The target was a bacterial Pirin family protein, possibly a single domain of it.

Target sequence: MKSRGILKVVFAEVQDMGEIVAKQPLPSSQVDYLDPFILLHHAENEISEDFNLKHSGVAPHPHRGFAPVTFVFEGGVYHQDSRGNKGTVFTGGVQWMHAGMGIIHSERPAESGRQEIIQMWINSPAKNKMDQPTYFPLTAENTPQVLSDDQKVKLSVVSGDLLGKKGPVPTLTDINSAMIWADKGGSVFIPFSVKHNAFLYVLSGKVKIAGQQVDSQNMIVFDNNGDGIQLEILENTKALFMSGEPIDETIIAKGPFVVSKEIEIMEAYRDYRMGKMGILIEE

Starting minibinder sequence: NREFERLMDALFDALFEEYDKEMEELERDPGATEEDKEEVERIYYRLFQALFDAYEKYFRPLR

A model of the two together, with the target as the first chain:
Amino acid sequence: MKSRGILKVVFAEVQDMGEIVAKQPLPSSQVDYLDPFILLHHAENEISEDFNLKHSGVAPHPHRGFAPVTFVFEGGVYHQDSRGNKGTVFTGGVQWMHAGMGIIHSERPAESGRQEIIQMWINSPAKNKMDQPTYFPLTAENTPQVLSDDQKVKLSVVSGDLLGKKGPVPTLTDINSAMIWADKGGSVFIPFSVKHNAFLYVLSGKVKIAGQQVDSQNMIVFDNNGDGIQLEILENTKALFMSGEPIDETIIAKGPFVVSKEIEIMEAYRDYRMGKMGILIEE
Amino acid sequence: NREFERLMDALFDALFEEYDKEMEELERDPGATEEDKEEVERIYYRLFQALFDAYEKYFRPLR
Repeated sequence: MKSRGILKVVFAEVQDMGEIVAKQPLPSSQVDYLDPFILLHHAENEISEDFNLKHSGVAPHPHRGFAPVTFVFEGGVYHQDSRGNKGTVFTGGVQWMHAGMGIIHSERPAESGRQEIIQMWINSPAKNKMDQPTYFPLTAENTPQVLSDDQKVKLSVVSGDLLGKKGPVPTLTDINSAMIWADKGGSVFIPFSVKHNAFLYVLSGKVKIAGQQVDSQNMIVFDNNGDGIQLEILENTKALFMSGEPIDETIIAKGPFVVSKEIEIMEAYRDYRMGKMGILIEE
Repeated sequence: NREFERLMDALFDALFEEYDKEMEELERDPGATEEDKEEVERIYYRLFQALFDAYEKYFRPLR
């Protein structure tokens, strides 16, 4: 077992996109994409008790060609889409979409109070970009968990196979994902395929990897020189670990679409305007 | 404003109609090459980009 080193540590700069204010390490000036990973938004919000939940969060919008995934670290998210799916997940839960040929969805807070989420965009192979959309909600109770030997690092295994636990989310390509909740002084070695690109995003706390201390609001991009990572916990930490096999295909992302040729952005926008991604009327 | 939005919608519709006409003409042309199709795609995507950037400037960006 050889531990990977750090290729980059990317600070997640705040992006104000109107309805969304998020810390964004991917894409950024330091890294465009980390195949198959396209985008990471880390959002922290305080949801007022006096507001209308139906009009908070993210209004109906389209996606095509990739998997938009929401990891809920605190609070709750309510999803509705143009394929008739509705679902709510709370702390420790995940909403995993495959947008495929196109889907319109909304994401609203499910409760007042503090909300902390990560939105991930995971590319789909070109052959799957026009598949029928799917939606997979995963609750914390249904997510396998594994503890480090010292009992201080907990991984909630969402997809793939990590430390002997198989995540329940079906994925189009090899994708490991785990939400990490760890106590100061913990330590774990996380093995995964040498073929995978991998990162760790530190939502809160502080870790040590490859002899380097890394604070919150940083994405650690690992090199490809090893078959796992040695993670040391310096402060109580929340983190997201992901690894995935590169698709190695052209990536063209514009707005809510991830496609393989520039013209496909125009075609996606036309299909959206024509109602071919369905219609969502929120409840 | 609503007049600008209607103008932008009409421009997008016209762009899509012309793109379809060009691609149909290439489909019916036994001498048409993949390079011919790629050139039409390139031209129309650049026109689309210009319209979309103008639209996004005055309306909500897609997420």

All structures and binding effects described here came from computation, not from measurement.

## Mutant 1: Y45K

Tyr45, in the binder's second helix, lay against target Glu262, Ile263 and Ile265. The Y45K substitution was predicted to reduce affinity greatly and was discarded. No reliable binding arrangement emerged, probably because a flexible, charged lysine could not replace an aromatic ring over two isoleucines.

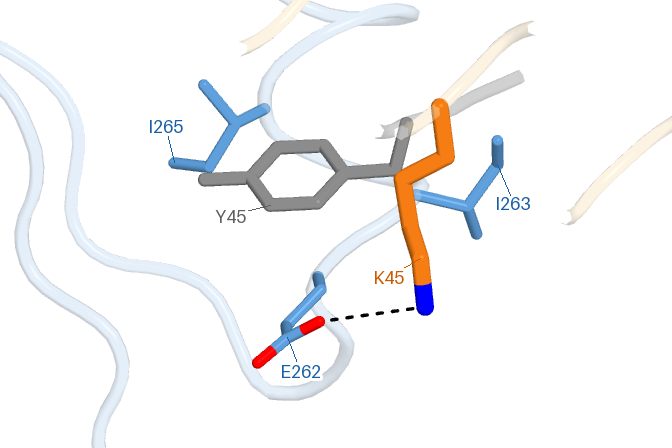
Y45K beside target Glu262, Ile263 and Ile265, with the old side chain gray, the new one orange and target residues blue. Throughout, dashed lines are the polar contacts of just the one model drawn; the text follows the consensus of the predictions, so the two can differ.

## Mutant 2: E41N

Binder Glu41, in the second helix, formed a salt bridge with target Lys261 and contacted Ile263. With E41N, the modelled complex seemed more tightly bound, and this mutant became the parent sequence. Asn41 kept only the Ile263 contact, suggesting that a shorter side chain suited this site even without the bridge.

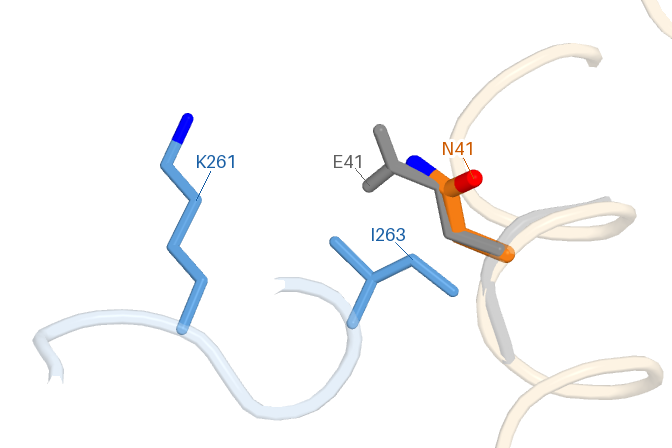
E41N with target Lys261 and Ile263.

## Mutant 3: Y55M

Tyr55, late in the binder's second helix, only grazed target Tyr269. Y55M was classified as affinity-neutral in the prediction and was not retained. Met55 settled against Tyr269 and binder Phe52 reached target Gly255, but these additions apparently contributed little.

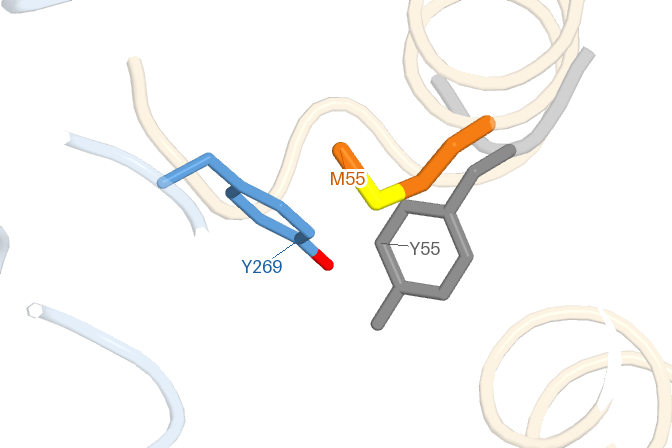
Y55M with target Tyr269.

## Mutant 4: F16T, Y44F, F48K

Phe16, in the binder's first helix, contacted target Met266 and Arg270. In the second helix, Tyr44 brushed Met266, and Phe48 covered Ile265, Met266 and Tyr269. The F16T, Y44F and F48K substitutions together sharply reduced predicted affinity and were dropped. The binder could not be placed with confidence. Losing two central aromatic rings was a plausible cause, although no edit was tested separately.

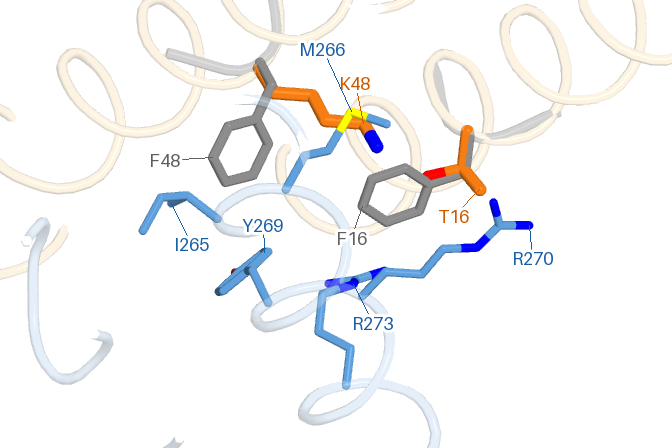
F48K and F16T, laid onto the earlier design's pose, with target Ile265, Met266, Tyr269, Arg270 and Arg273.

## Mutant 5: D53E

Asp53, in the binder's second helix, formed a salt bridge with target Lys254. With D53E, the computed complex seemed more loosely bound, so the parent sequence stood. Glu53 made no lasting target contact, and binder Phe52 also lost Lys254. Because the charge was unchanged, the extra methylene probably misplaced the carboxylate.

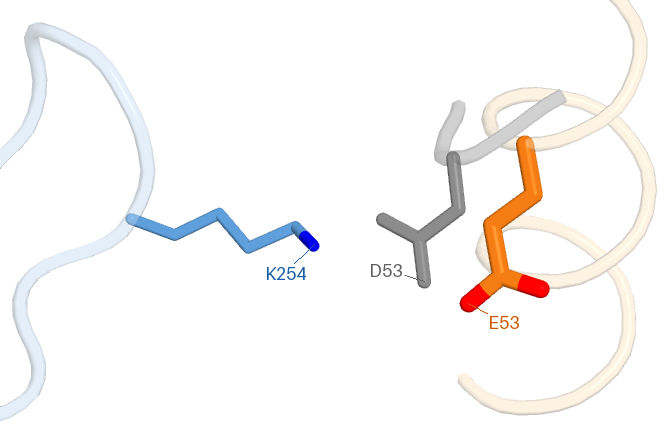
D53E with target Lys254.

## Mutant 6: E27A, R60E, R63Q

Binder Glu27, in the first helix, had no persistent target contact. In the binder's C-terminal loop, Arg60 formed a salt bridge with target Glu19, and Arg63 rested on target Ile20. The E27A, R60E and R63Q mutant was predicted to be affinity-reducing and was set aside.

Ala27 and Glu60 made no stable contacts, while Gln63 hydrogen-bonded to target Glu19 and touched Ile20 and Val58. Binder Asp9 lost a backbone hydrogen bond to target Arg273. Charge reversal near Glu19 may have contributed, but its effect was not isolated.

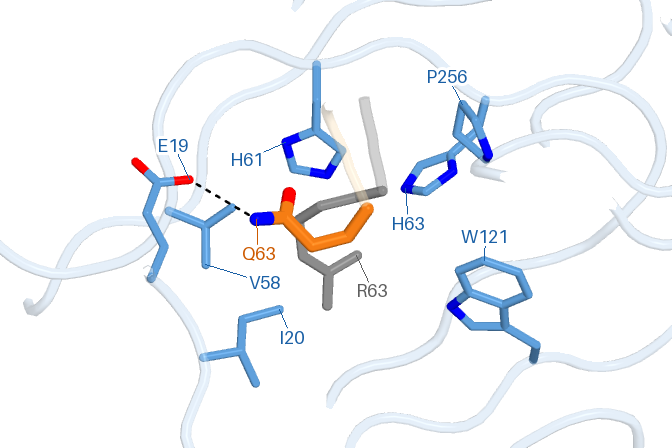
R63Q with nearby target residues, including Glu19, Ile20 and Val58.

## Mutant 7: Y44A

Tyr44, in the binder's second helix, made only marginal contact with target Met266. The Y44A substitution enhanced predicted affinity and entered the parent sequence. Despite its smaller size, Ala44 packed against Met266. Removing the bulky ring may have allowed a closer fit, and alanine also favors helix formation.

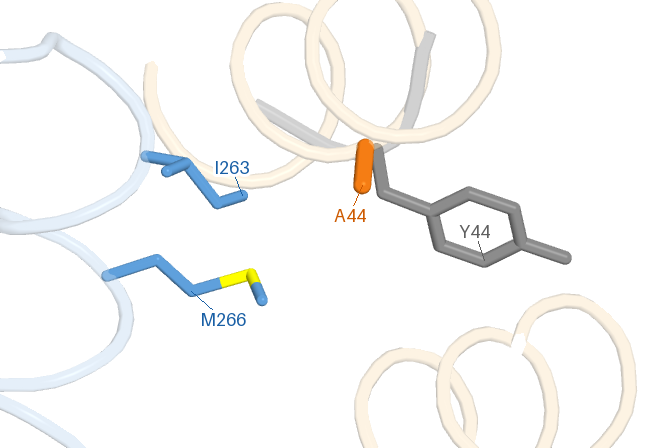
Y44A with target Ile263 and Met266.

## Mutant 8: Y19W

Tyr19, in the binder's first helix, sat against target Ile263 and Met266. With Y19W, the modelled complex seemed much more loosely bound, and the edit was rejected. Trp19 kept both contacts and added Glu267 and Arg270. Binder Phe52 gained target Gly255, while binder Asp9 stopped packing against Arg273. The larger indole may have shifted the helix unfavorably despite touching more of the target.

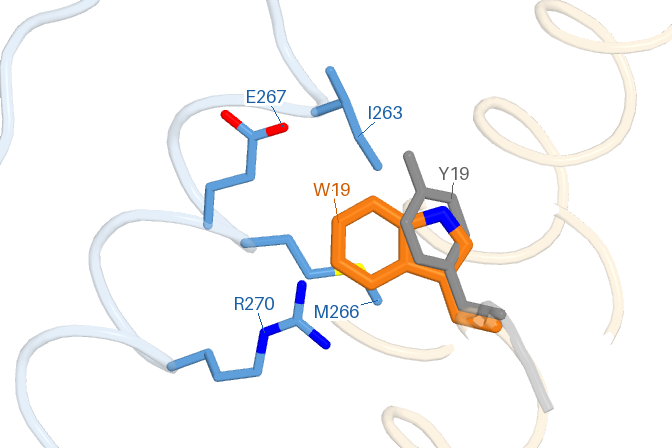
Y19W with target Ile263, Met266, Glu267 and Arg270.

## Mutant 9: L62P

Leu62, in the binder's terminal loop, nestled among target Pro62, Pro256, Phe257, Tyr269 and Tyr272. The prediction classified L62P as affinity-reducing, and leucine was kept. The new proline left this hydrophobic cluster and only skimmed target Met17, probably because its ring shortened the side chain's reach and constrained the backbone.

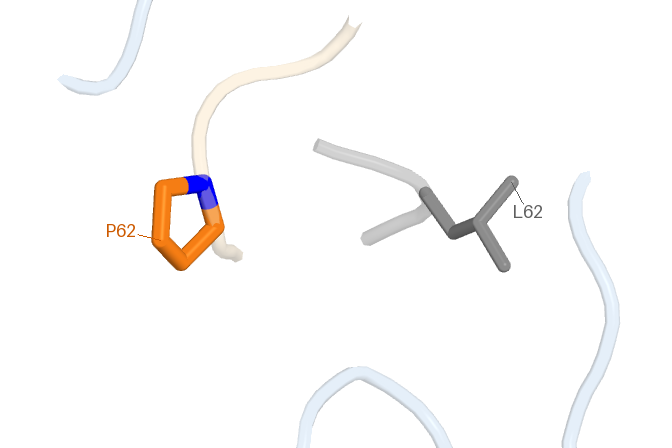
L62P, with the old binder laid onto the new pose and no target residue near enough to be drawn.

## Mutant 10: R63Y

In the parent sequence, the binder's terminal Arg63 leaned on target Trp121. The R63Y substitution was neutral with respect to predicted affinity and was not adopted. Tyr63 contacted target His61, Trp121, Gly255 and Pro256, and binder Phe52 gained Gly255. Binder Leu62, however, lost target Tyr272, which may have offset the gains.

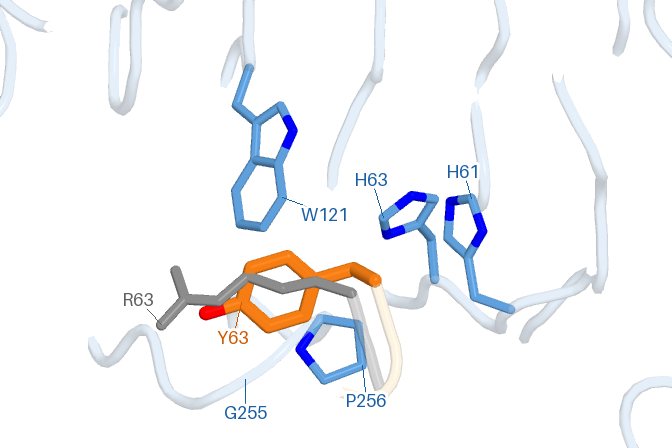
R63Y with target His61, His63, Trp121, Gly255 and Pro256.

## Mutant 11: D13V

Asp13, in the binder's first helix, formed a salt bridge with target Arg273. With D13V, the computed complex seemed far more loosely bound, and aspartate was retained. Val13 had no sustained target contact. New contacts from binder Leu15 to target Met266 and from binder Arg63 to target Ile20 apparently could not compensate for the lost charge pair.

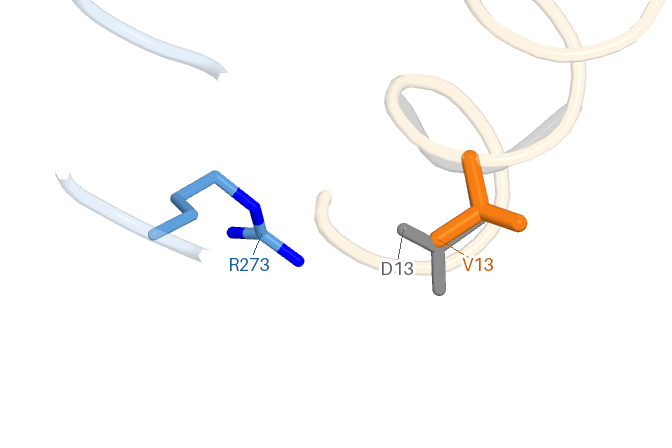
D13V with target Arg273.

## Mutant 12: F4L, N41D, Y55M

Binder Phe4, in the first helix, had no consistent target contact, while Asn41 touched target Ile263 and Tyr55 grazed Tyr269. The F4L, N41D and Y55M mutant was predicted to be affinity-enhancing and became the parent sequence.

Leu4 stayed off the interface, Asp41 kept Ile263, and Met55 lay against Tyr269. Binder Phe52 and Arg63 gained target Gly255 and His61, respectively. Y55M alone had been neutral in an earlier background, and the contacts did not establish which edit mattered.

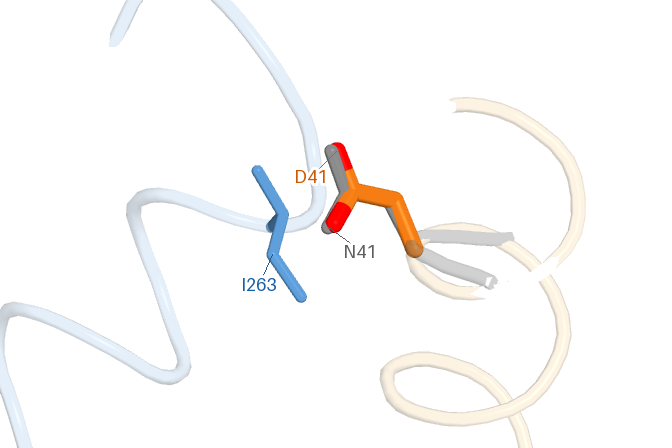
N41D with target Ile263.

## Mutant 13: D20T

Asp20, in the binder's first helix, formed a salt bridge with target Arg270. The D20T substitution was predicted to reduce affinity severely and was discarded. No dependable bound structure was obtained. Threonine is uncharged and less suited to helices, so the edit probably removed an anchor and may have weakened its support.

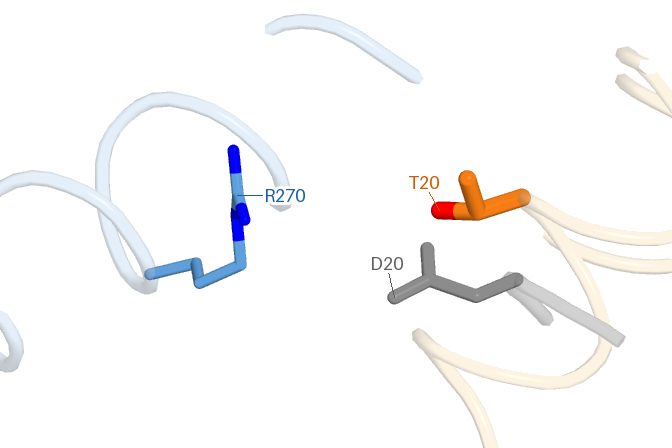
D20T with target Arg270.

## Mutant 14: D41E, A44G, R60E

Binder Asp41 and Ala44 contacted target Ile263 and Met266, respectively, while binder Arg60 lightly touched target Ala59. With D41E, A44G and R60E, the modelled complex seemed more loosely bound, and the parent sequence was unchanged.

Glu41 kept Ile263 and restored the Lys261 salt bridge, but Gly44 scarcely reached Met266 and Glu60 made no lasting contact. The result fitted a preference for a short residue at 41, although glycine's flexibility or the charge reversal could also have explained it.

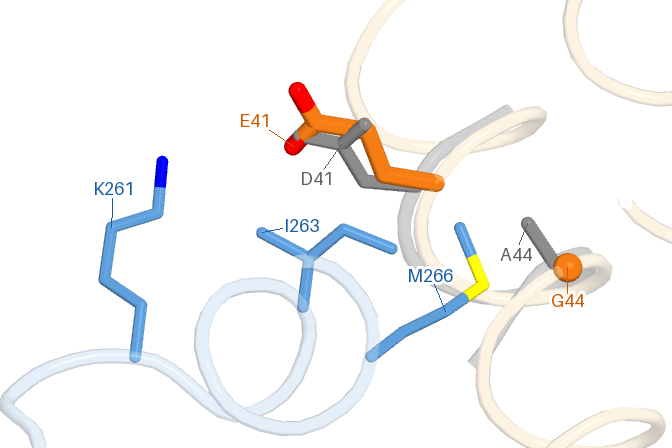
D41E and A44G with target Lys261, Ile263 and Met266.

## Mutant 15: Y45F, D53Y, E56D

In the binder's second helix, Tyr45 covered target Glu262, Ile263 and Ile265, Asp53 paired with Lys254, and Glu56 brushed Gly255. The Y45F, D53Y and E56D mutant was classified as affinity-reducing in the prediction and was dropped.

Phe45 preserved the tyrosine's contacts, but Tyr53 and Asp56 held none. Binder Phe52 and Met55 lost target Gly255 and Tyr269, respectively, while binder Asp9 gained a backbone hydrogen bond to Arg273. Loss of the Lys254 bridge was a plausible contributor, as with D53E.

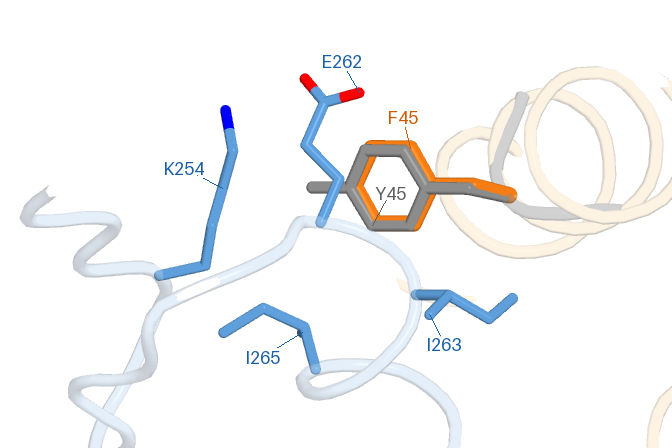
Y45F with target Lys254, Glu262, Ile263 and Ile265.

## Mutant 16: D13E

Binder Asp13 remained paired with target Arg273 in the parent sequence. The D13E substitution was predicted to be neutral with respect to affinity and was not carried forward. Glu13 maintained the salt bridge. Together with D13V, this suggested that charge mattered more than length here.

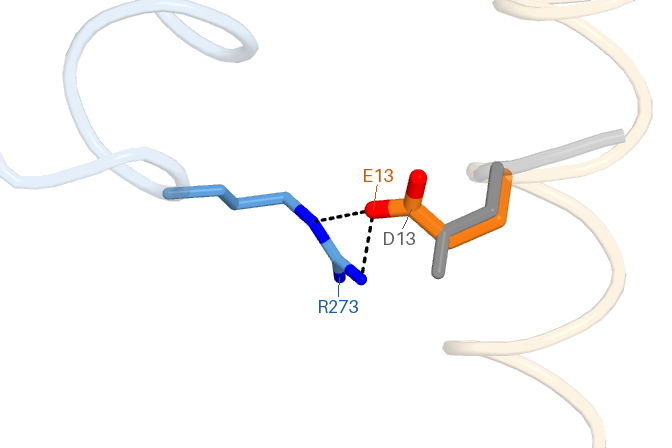
D13E with target Arg273.

## Final design and target preferences

The best design was mutant 12, which differed from the start by F4L, E41D, Y44A and Y55M. It was predicted to bind far better than the starting design, with a confidently modelled interface.

Final sequence: NRELERLMDALFDALFEEYDKEMEELERDPGATEEDKEEVDRIAYRLFQALFDAMEKYFRPLR

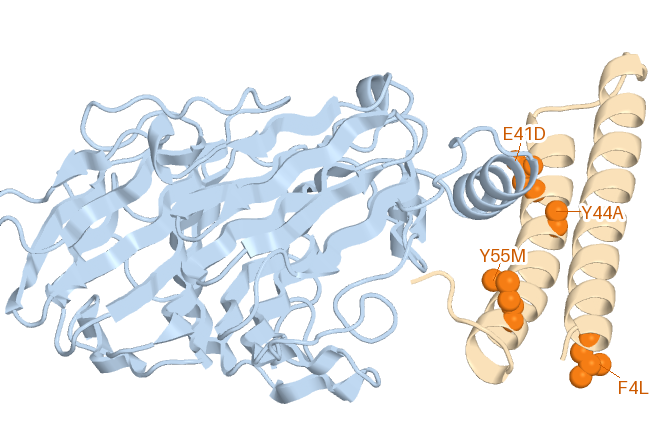
The final complex, with the target pale blue, the binder pale orange and side chains differing from the start as orange spheres.

The predictions favored hydrophobic coverage of the target helix bearing Ile263, Ile265, Met266 and Tyr269. The binder supplied this through aromatic Phe12, Phe16, Tyr19, Tyr45, Phe48 and Phe52, although only positions 19 and 45 were edited singly. Binder Leu62 filled the adjoining cluster around target Pro256, Phe257 and Tyr272.

Around this core, the predictions favored acidic binder residues facing basic target residues: aspartate or glutamate at 13 for Arg273 (also bridged by Asp9), aspartate at 20 for Arg270, and aspartate rather than glutamate at 53 for Lys254. They also favored a short polar residue at binder position 41 and alanine at 44, while positions 55 and 63 tolerated the single changes tried.

The models disfavored lysine at binder position 45, tryptophan at 19, proline at 62 and loss of the acids at 13 and 20. Additional contacts alone did not reliably improve predicted affinity.